Target, an HTH araC/xylS-type domain-containing protein from Actinomycetes: MVSVILDFIDLHLTDADLSPKTIARAHHISVRYLHRLFKEGGTTVGRWIQHRRLEGCRRALTFRRWENVTIGAVANRWGFQSAAHFSRVFRAAYGMSPQEWRETVGHGCQPIRG

Starting binder, a nanobody (VHH): QVQLVESGGGLVQAGGSLRLSCAASRRLFEFAFMAWFRQAPGKEREFVAKINVVIGTTTYGDSVKGRFTISRDNAEYLVYLQMDSLKPEDTAVYYCAAGGAPLGFYHSLYFDYWGQGTQVTVSS

Modelled complex:
């Protein structure tokens, strides 16, 4: 059950209507039961979705084909509406800003410090 | 297809040391974070250590702070766990894990890729 739900989230990650309600409906379970499944895994549905969206952005900023796309456009692609909010949560997750990530990792895979 | 292969496990006396290695089939920065977990029989998988492979910051589980050190070699796609001052309580299967797990998240759910594990046995 949990793995099927995780795969569903990844497949629908960029959908604006992805939510606990739509996930629960798609799997014929209650929202309460859905939250319990994620709580047993040490997280919440909302935190998981944000984690997967942040990973989508980080991977996009790693590949050169995205180097001419604004940070805001990358964030919007994965469902972040506020550039300021995106920058804060990205830095909290990865230790640097989205722009810093693209400039260091996206330009040839050299770490800032080894 | 991502592969992680652990090595360096074995039998060691209490107070001794071991160094575990994890070889990745992909460049480490493709994952952002590399980590070690361990699992003793009948217990849940426990977070041991995590490293941000780009900036080098590290985080440790409370039970291993000061005794274990995680490090990486980005050029060789390797992650290490230096384990010093080993105790019988450190006996477990040790797993290498990879993923873009955010800072502050240490649960195994946040890691996408796992090795098969290597046994570490610490005898009294």
């Amino acid at each position: 059950m949990v793995s099927v739900i995780l795969d569903f989230i990844d497949l629908h990650l960029t959908d604006a209507d992805l939510s606990p309600k739509t996930i629960a409906r798609a799997h014929h379970i209650s929202v309460r039961y859905l939250h319990r499944l994620f709580k047993e895994g040490g997280t919440t549905v909302g935190r998981w979705i944000q984690h997967r969206r942040l990973e989508g952005c980080r991977r996009a900023l790693t590949f050169r084909r995205w180097e001419n796309v604004t940070i805001g456009a990358v964030a919007n692609r994965w469902g972040f509406q506020s550039a300021a909010h995106f920058s804060r949560v990205f830095r909290a997750a990865y230790g640097m800003s989205p722009q810093e990530w693209r400039e260091t990792v996206g330009h040839g895979c050299q770490p800032i410090r080894g | 297809q991502v592969q992680l292969v652990e090595s360096g496990g074995g039998l060691v006396q209490a107070g001794g040391s071991l160094r575990l290695s994890c070889a990745a089939s992909r460049r480490l920065f493709e994952f952002a974070f590399m980590a070690w977990f361990r699992q003793a029989p009948g217990k849940e998988r426990e977070f041991v250590a995590k490293i941000n492979v780009v900036i080098g910051t590290t985080t440790y589980g409370d039970s291993v702070k000061g005794r274990f050190t995680i490090s990486r070699d980005n050029a060789e796609y390797l992650v290490y766990l230096q384990m010093d001052s080993l105790k019988p309580e450190d006996t477990a299967v040790y797993y290498c894990a990879a993923g873009g797990a955010p800072l502050g998240f240490y649960h195994s759910l946040y890691f996408d890729y796992w090795g098969q594990g290597t046994q570490v046995t610490v005898s009294s």

The site was mostly helical. The binder's CDR1 and CDR2 lay against target R58, Y94 to M96, W101 and V105, while CDR3 reached across target G41, T43, W48, H51 and R52. Numbering runs sequentially along each chain. All structures and binding changes were predicted by computation, and none was confirmed by measurement. Each mutant was compared with the parent sequence, meaning the best binder up to that point.

G100K gave a large predicted loss in affinity. In CDR3, G100 had only grazed target H51, E55 and Y94, and the mutant could not be placed reliably. The loop probably had no room there for a long lysine, even with an acid nearby.

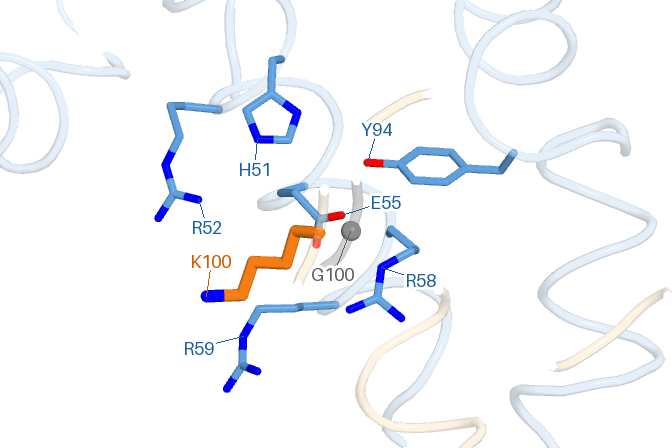
G100K near target H51, E55 and Y94, with the old residue gray, the new one orange and the target's residues blue. Dashes in these pictures mark polar contacts in a single prediction; a bond that most other predictions lack is treated as absent in the text.

The F31S/Y110L mutant was predicted to associate far less readily than the parent sequence, and had no dependable pose. F31 in CDR1 had only brushed target R58, whereas Y110 in CDR3 had hydrogen-bonded to target T43 and packed against T43 and W48. Leucine lacks both ring and hydroxyl, making Y110L the likelier cause.

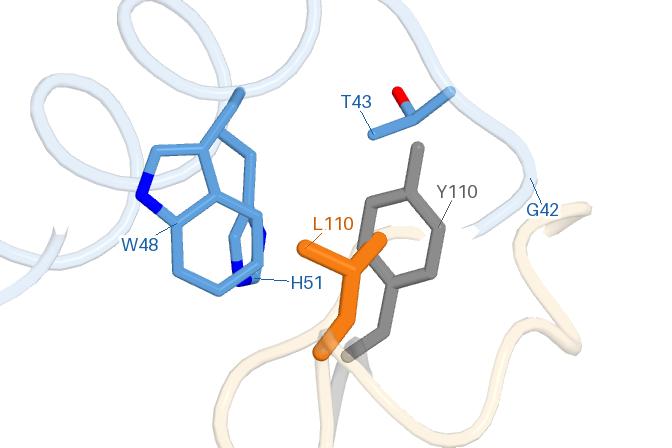
Y110L, laid onto the parent's pose, beside target T43 and W48.

With I55F and L109H, the modelled interaction was severely undermined, and no convincing complex formed. I55 in CDR2 had rested on target G95 and M96, and L109 in CDR3 on target G41. Glycine lets a partner approach the backbone closely, so either ring may have fitted poorly.

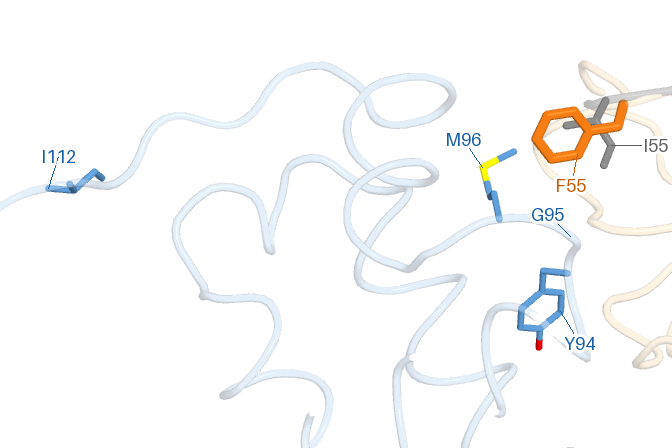
I55F beside target Y94, G95 and M96.

N52Q with D112S made a much better predicted binder and became the parent sequence. In CDR2, Q52 kept the hydrogen bond that N52 had made to the backbone of target Y94. In CDR3, S112 gave up a salt bridge to target R52 but also escaped the like charge of target E55. That relief may have helped, although the two mutations were not separated.

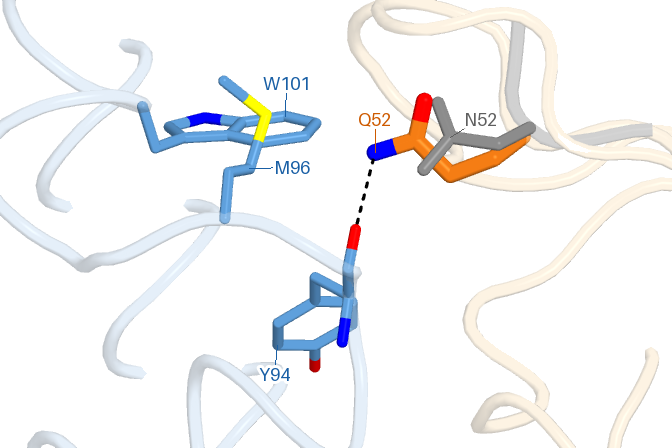
N52Q among target Y94, M96 and W101.

For R27T, predicted affinity went up, and the mutation was kept. R27 in CDR1 had packed against target C109 and hydrogen-bonded to its backbone, while threonine hardly reached it. These contacts did not explain the gain.

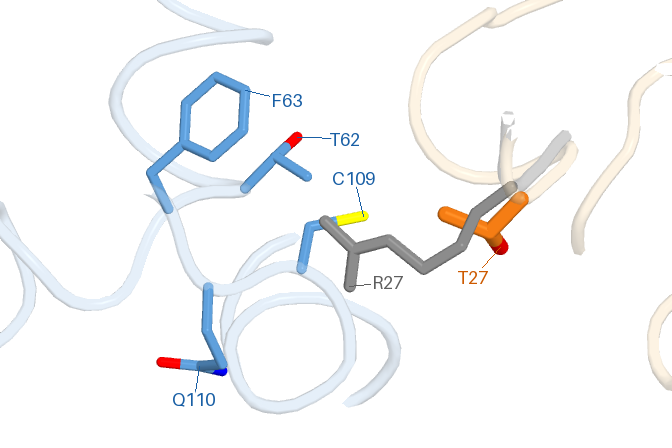
R27T near target F63 and C109.

F105W brought a loss in computed affinity. Both rings packed against target R47 from CDR3, and binder F29 even gained a contact with target P111, so the contacts offered no clear reason.

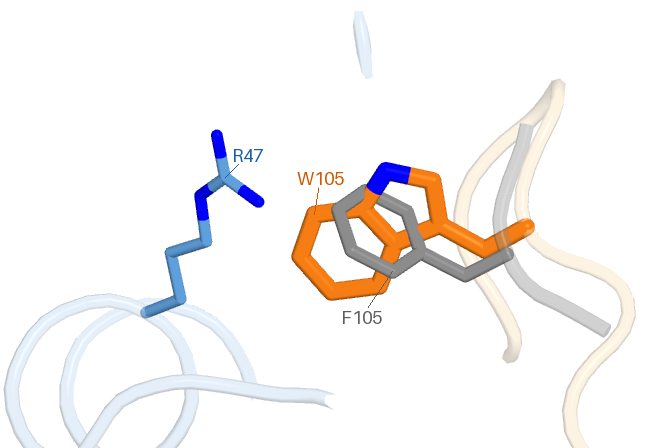
F105W beside target R47.

The mutant combining T27R, F29L, Q52N and S112D was expected to associate far less readily. L29 in CDR1 only skimmed target V105, where phenylalanine had packed. R27 made slight contact, N52 kept the backbone bond, and D112 again sat between target R52 and E55. Binder V54 and L103 lost their packing on target T104 and A93, respectively. Since this also undid all the earlier gains, F29L could not be blamed alone.

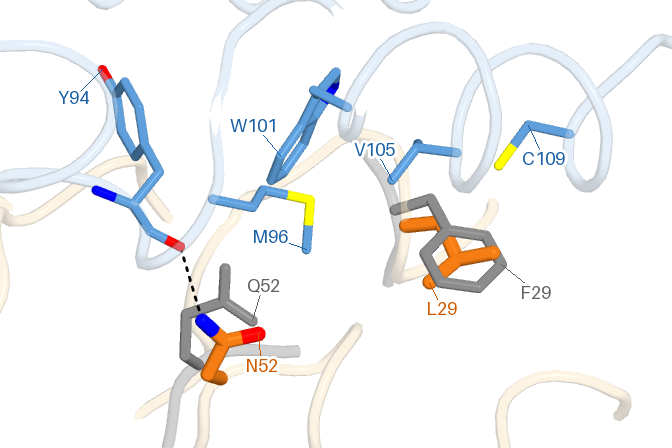
F29L and Q52N with target Y94, W101 and V105.

Once F29S and V54G were made, the predicted interaction was greatly weakened, leaving no reliable pose. F29 had lain against target V105, and V54 in CDR2 against target M96, W101, T104 and V105. Glycine probably left that hydrophobic patch uncovered.

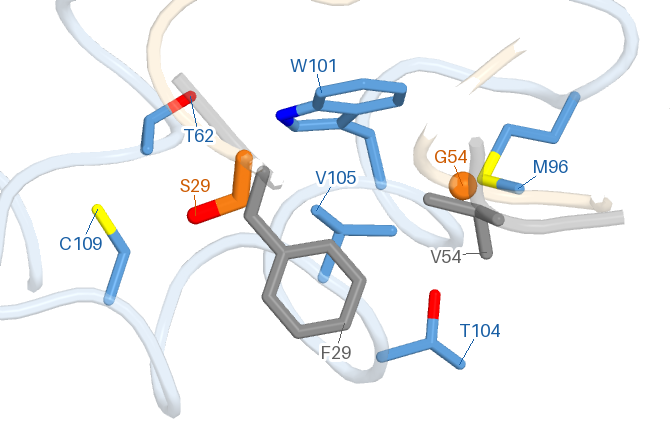
F29S and V54G with target M96, W101, T104 and V105.

F29P, I55G, L103I and S112E together gave a badly impaired predicted binder. P29 traded target V105 for C109 and a backbone bond to R58. In CDR3, I103 kept leucine's backbone bond and packing with target A93 and added Y94, while E112 met both target R52 and E55. G55 lost its hold on target G95 and M96, and binder V54 came off target M96 and T104. The loosened CDR2 was a plausible cause.

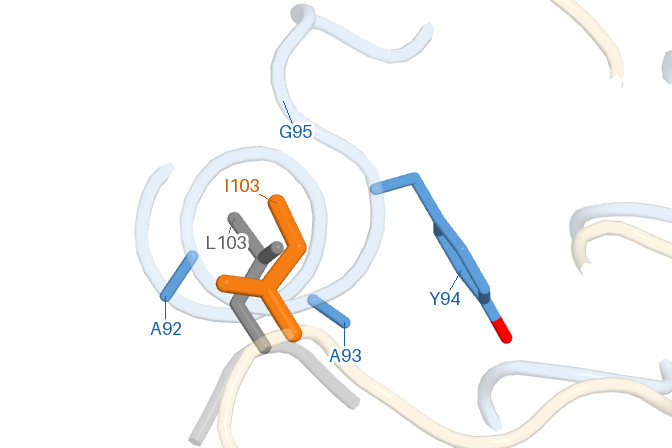
L103I beside target A93 and Y94.

For F29S, L103I, H107R and S112D together, predicted affinity rose, and this mutant became the parent sequence. The pose shifted: I103 packed against target W48 and H51, away from leucine's place at A93. Binder A101 took over target A93 and Y94 and made a backbone hydrogen bond to H51, while binder F105 left target R47. S29 touched the target only lightly, and R107 in CDR3 lost histidine's faint contact with target G41. D112 regained the salt bridge to target R52 despite nearby D10 and E55. The reseating of CDR3 may have produced the gain, but no single mutation could be credited.

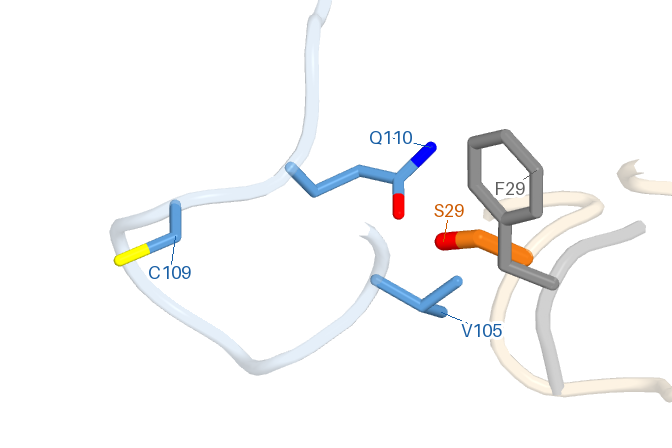
F29S near target V105 and C109.

Y110F with F111Y produced a large loss in computed affinity and no trustworthy pose. Y110 had packed against target W48, while F111 in CDR3 had made no lasting target contact. Moving a hydroxyl between these rings may have disturbed the loop, but the contacts did not show how.

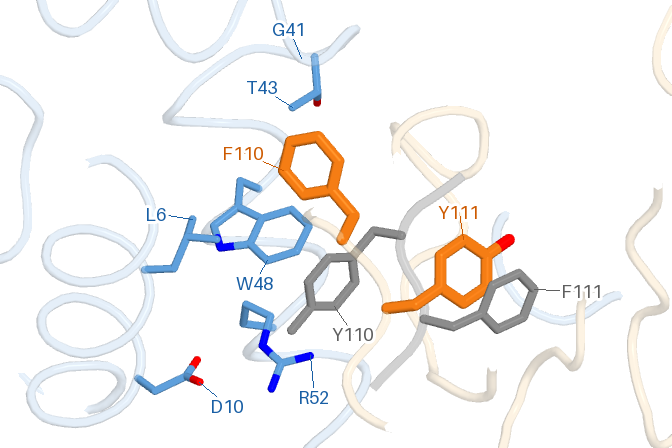
Y110F and F111Y near target T43, W48 and R52.

The G99E mutant was predicted to associate far less readily and could not be positioned with confidence. G99 in CDR3 had sat at the edge of target E55. Glutamate probably brought both crowding and charge repulsion.

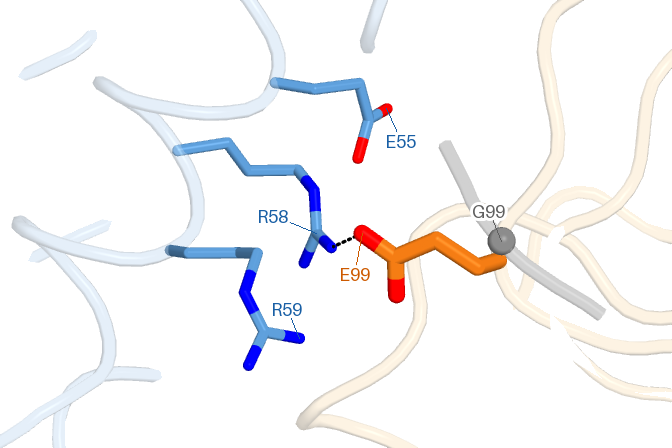
G99E near target E55, R58 and R59.

With Q52N, the modelled interaction was about as strong as in the parent sequence, which was retained. Either amide bonded to the backbone of target Y94, although binder I55 lost its packing on target M96. Side-chain length seemed to matter little in this background.

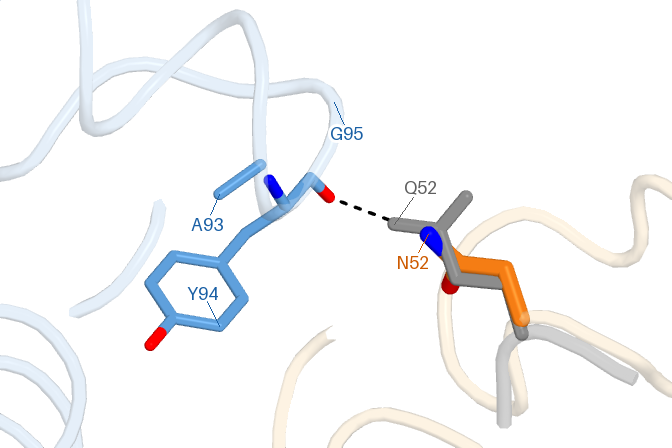
Q52N beside target A93, Y94 and G95.

Q52H with A101T made a poorer predicted binder. H52 kept the bond to target Y94 and added packing on target W101. T101 kept alanine's contacts and added a bond to the backbone of target A93, and binder G100 gained a backbone bond to target E55. The extra contacts did not explain the loss, though the larger side chains may have strained the fit.

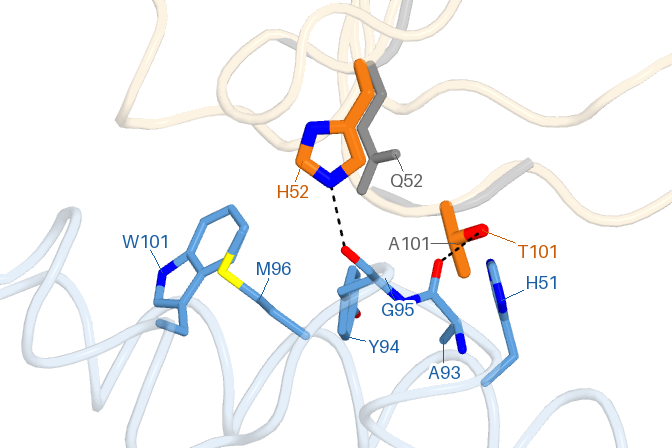
A101T and Q52H with target H51, A93, Y94 and W101.

For A101G with Y110F, predicted affinity dropped sharply. G101 lost alanine's hold on target H51, A93 and Y94, while F110 stayed on target W48 and also reached H51. The pose shifted, taking binder I103 off target W48 and H51 and binder F105 off target L6. Alanine's methyl may have helped seat the loop, but its removal was not tested alone.

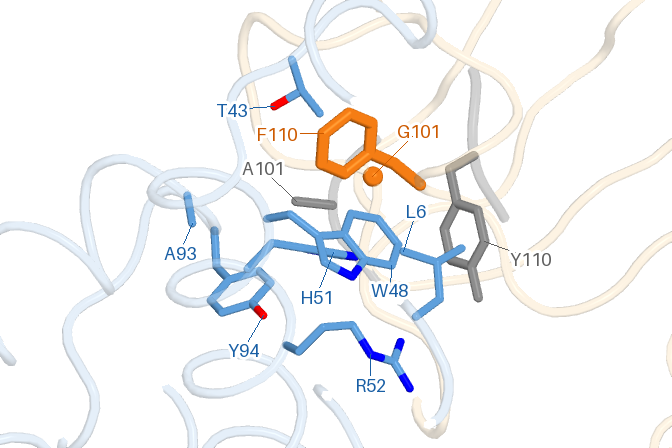
Y110F and A101G with target W48, H51, A93 and Y94.

A32E, G100S, P102D and Y110G together caused a large predicted loss in affinity, with no credible pose. A32 in CDR1 had packed against target R58 and Y94, and Y110 against target W48. G100 and P102 had only grazed target E55 and H51, respectively. Putting acid into a snug spot, reshaping CDR3 or removing the ring could each have been responsible.

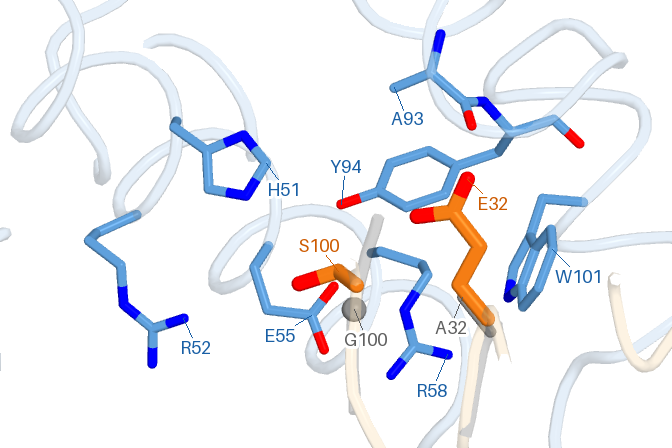
A32E and G100S, laid onto the parent's pose, near target E55, R58 and Y94.

The Y106H/Y110R mutant was expected to associate far less readily, and its pose was uncertain. Y106 in CDR3 had packed on target E40 and G41 and hydrogen-bonded to the backbone at L37 and G41. Histidine may have been too short to do the same, and arginine may have been a poor substitute for the ring against target W48.

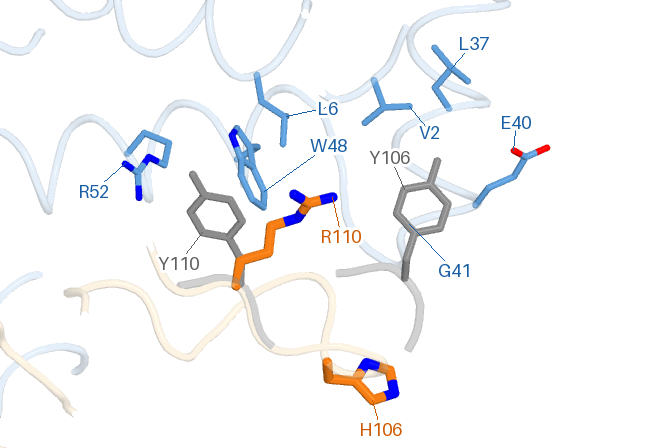
Y106H and Y110R, laid onto the parent's pose, near target L37, E40, G41 and W48.

Once S29L and I103G were made, the computed interaction was much weaker. L29, like serine, touched the target only lightly. G103 lost isoleucine's packing on target W48 and H51, the pose shifted, and binder A101 lost target H51, A93 and Y94. New contacts from binder G100, L109 and Y110 apparently did not compensate, and the missing isoleucine seemed the likelier cause.

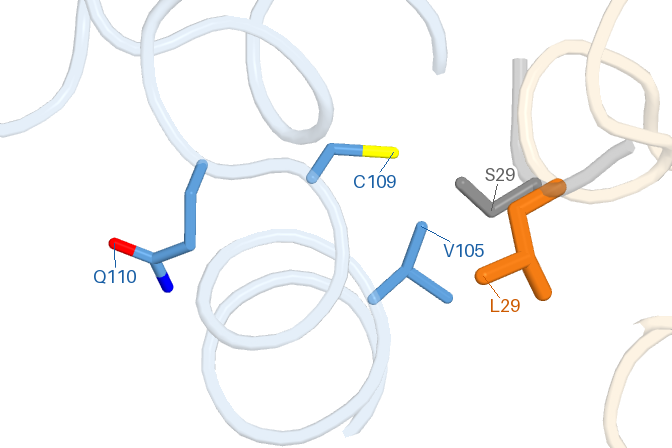
S29L near target V105 and C109.

Y110F with D112E gave a far poorer predicted binder. F110 kept target W48 and added T43. E112 formed salt bridges with target R59 as well as R52, but remained near E55. The pose shifted, with binder I103 returning to target A93 and binder A101 losing its contacts. The longer acid or the missing hydroxyl may have unseated CDR3.

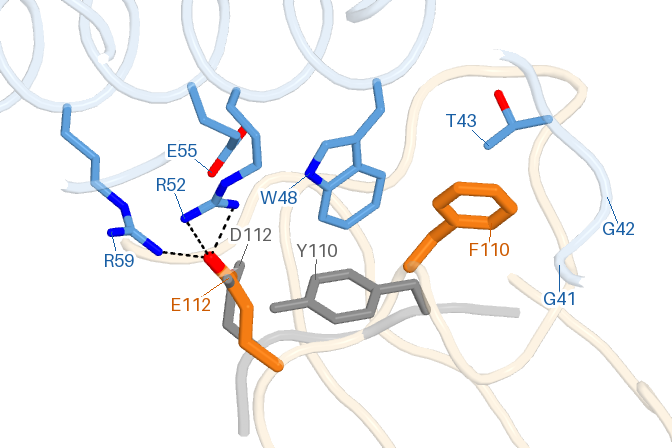
Y110F and D112E with target T43, W48, R52, E55 and R59.

The best design was the F29S/L103I/H107R/S112D mutant, which differed from the start by R27T, F29S, N52Q, L103I and H107R. It had a confidently modelled interface and was predicted to bind far better than the starting nanobody.

Final sequence: QVQLVESGGGLVQAGGSLRLSCAASRTLSEFAFMAWFRQAPGKEREFVAKIQVVIGTTTYGDSVKGRFTISRDNAEYLVYLQMDSLKPEDTAVYYCAAGGAPIGFYRSLYFDYWGQGTQVTVSS

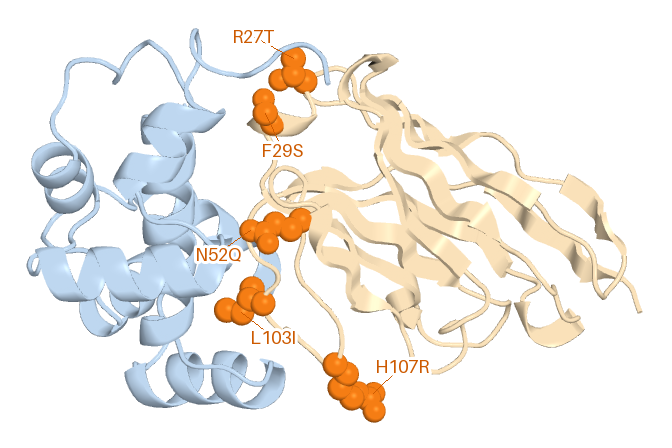
The final complex, with the target pale blue, the binder pale orange and the side chains that differ from the start as orange spheres.

The predictions favored a binder with compact hydrophobic side chains close against the target: V54 and I55 over target G95, M96, W101 and V105, A32 against target R58 and Y94, A101 against target A93 and Y94, and I103 against target W48 and H51. Either amide served at binder position 52 to bond with the backbone of target Y94. Aromatics held the other side, with F105 among target V2, L6, F38 and W48, Y106 along target L37 to G41, and Y110 on target W48. D112 paired with target R52, though with target acids nearby its net benefit was unclear. Threonine was preferred to arginine at binder position 27.

The predictions disfavored long, charged replacements for binder G99 and G100, and tryptophan at 105 in the earlier pose. Every mutant that replaced Y110, placed glutamate at 112, or cut 54, 55, 101 or 103 back to glycine also fared badly, although each carried other mutations. Added hydrogen bonds and salt bridges were no guarantee of better predicted binding.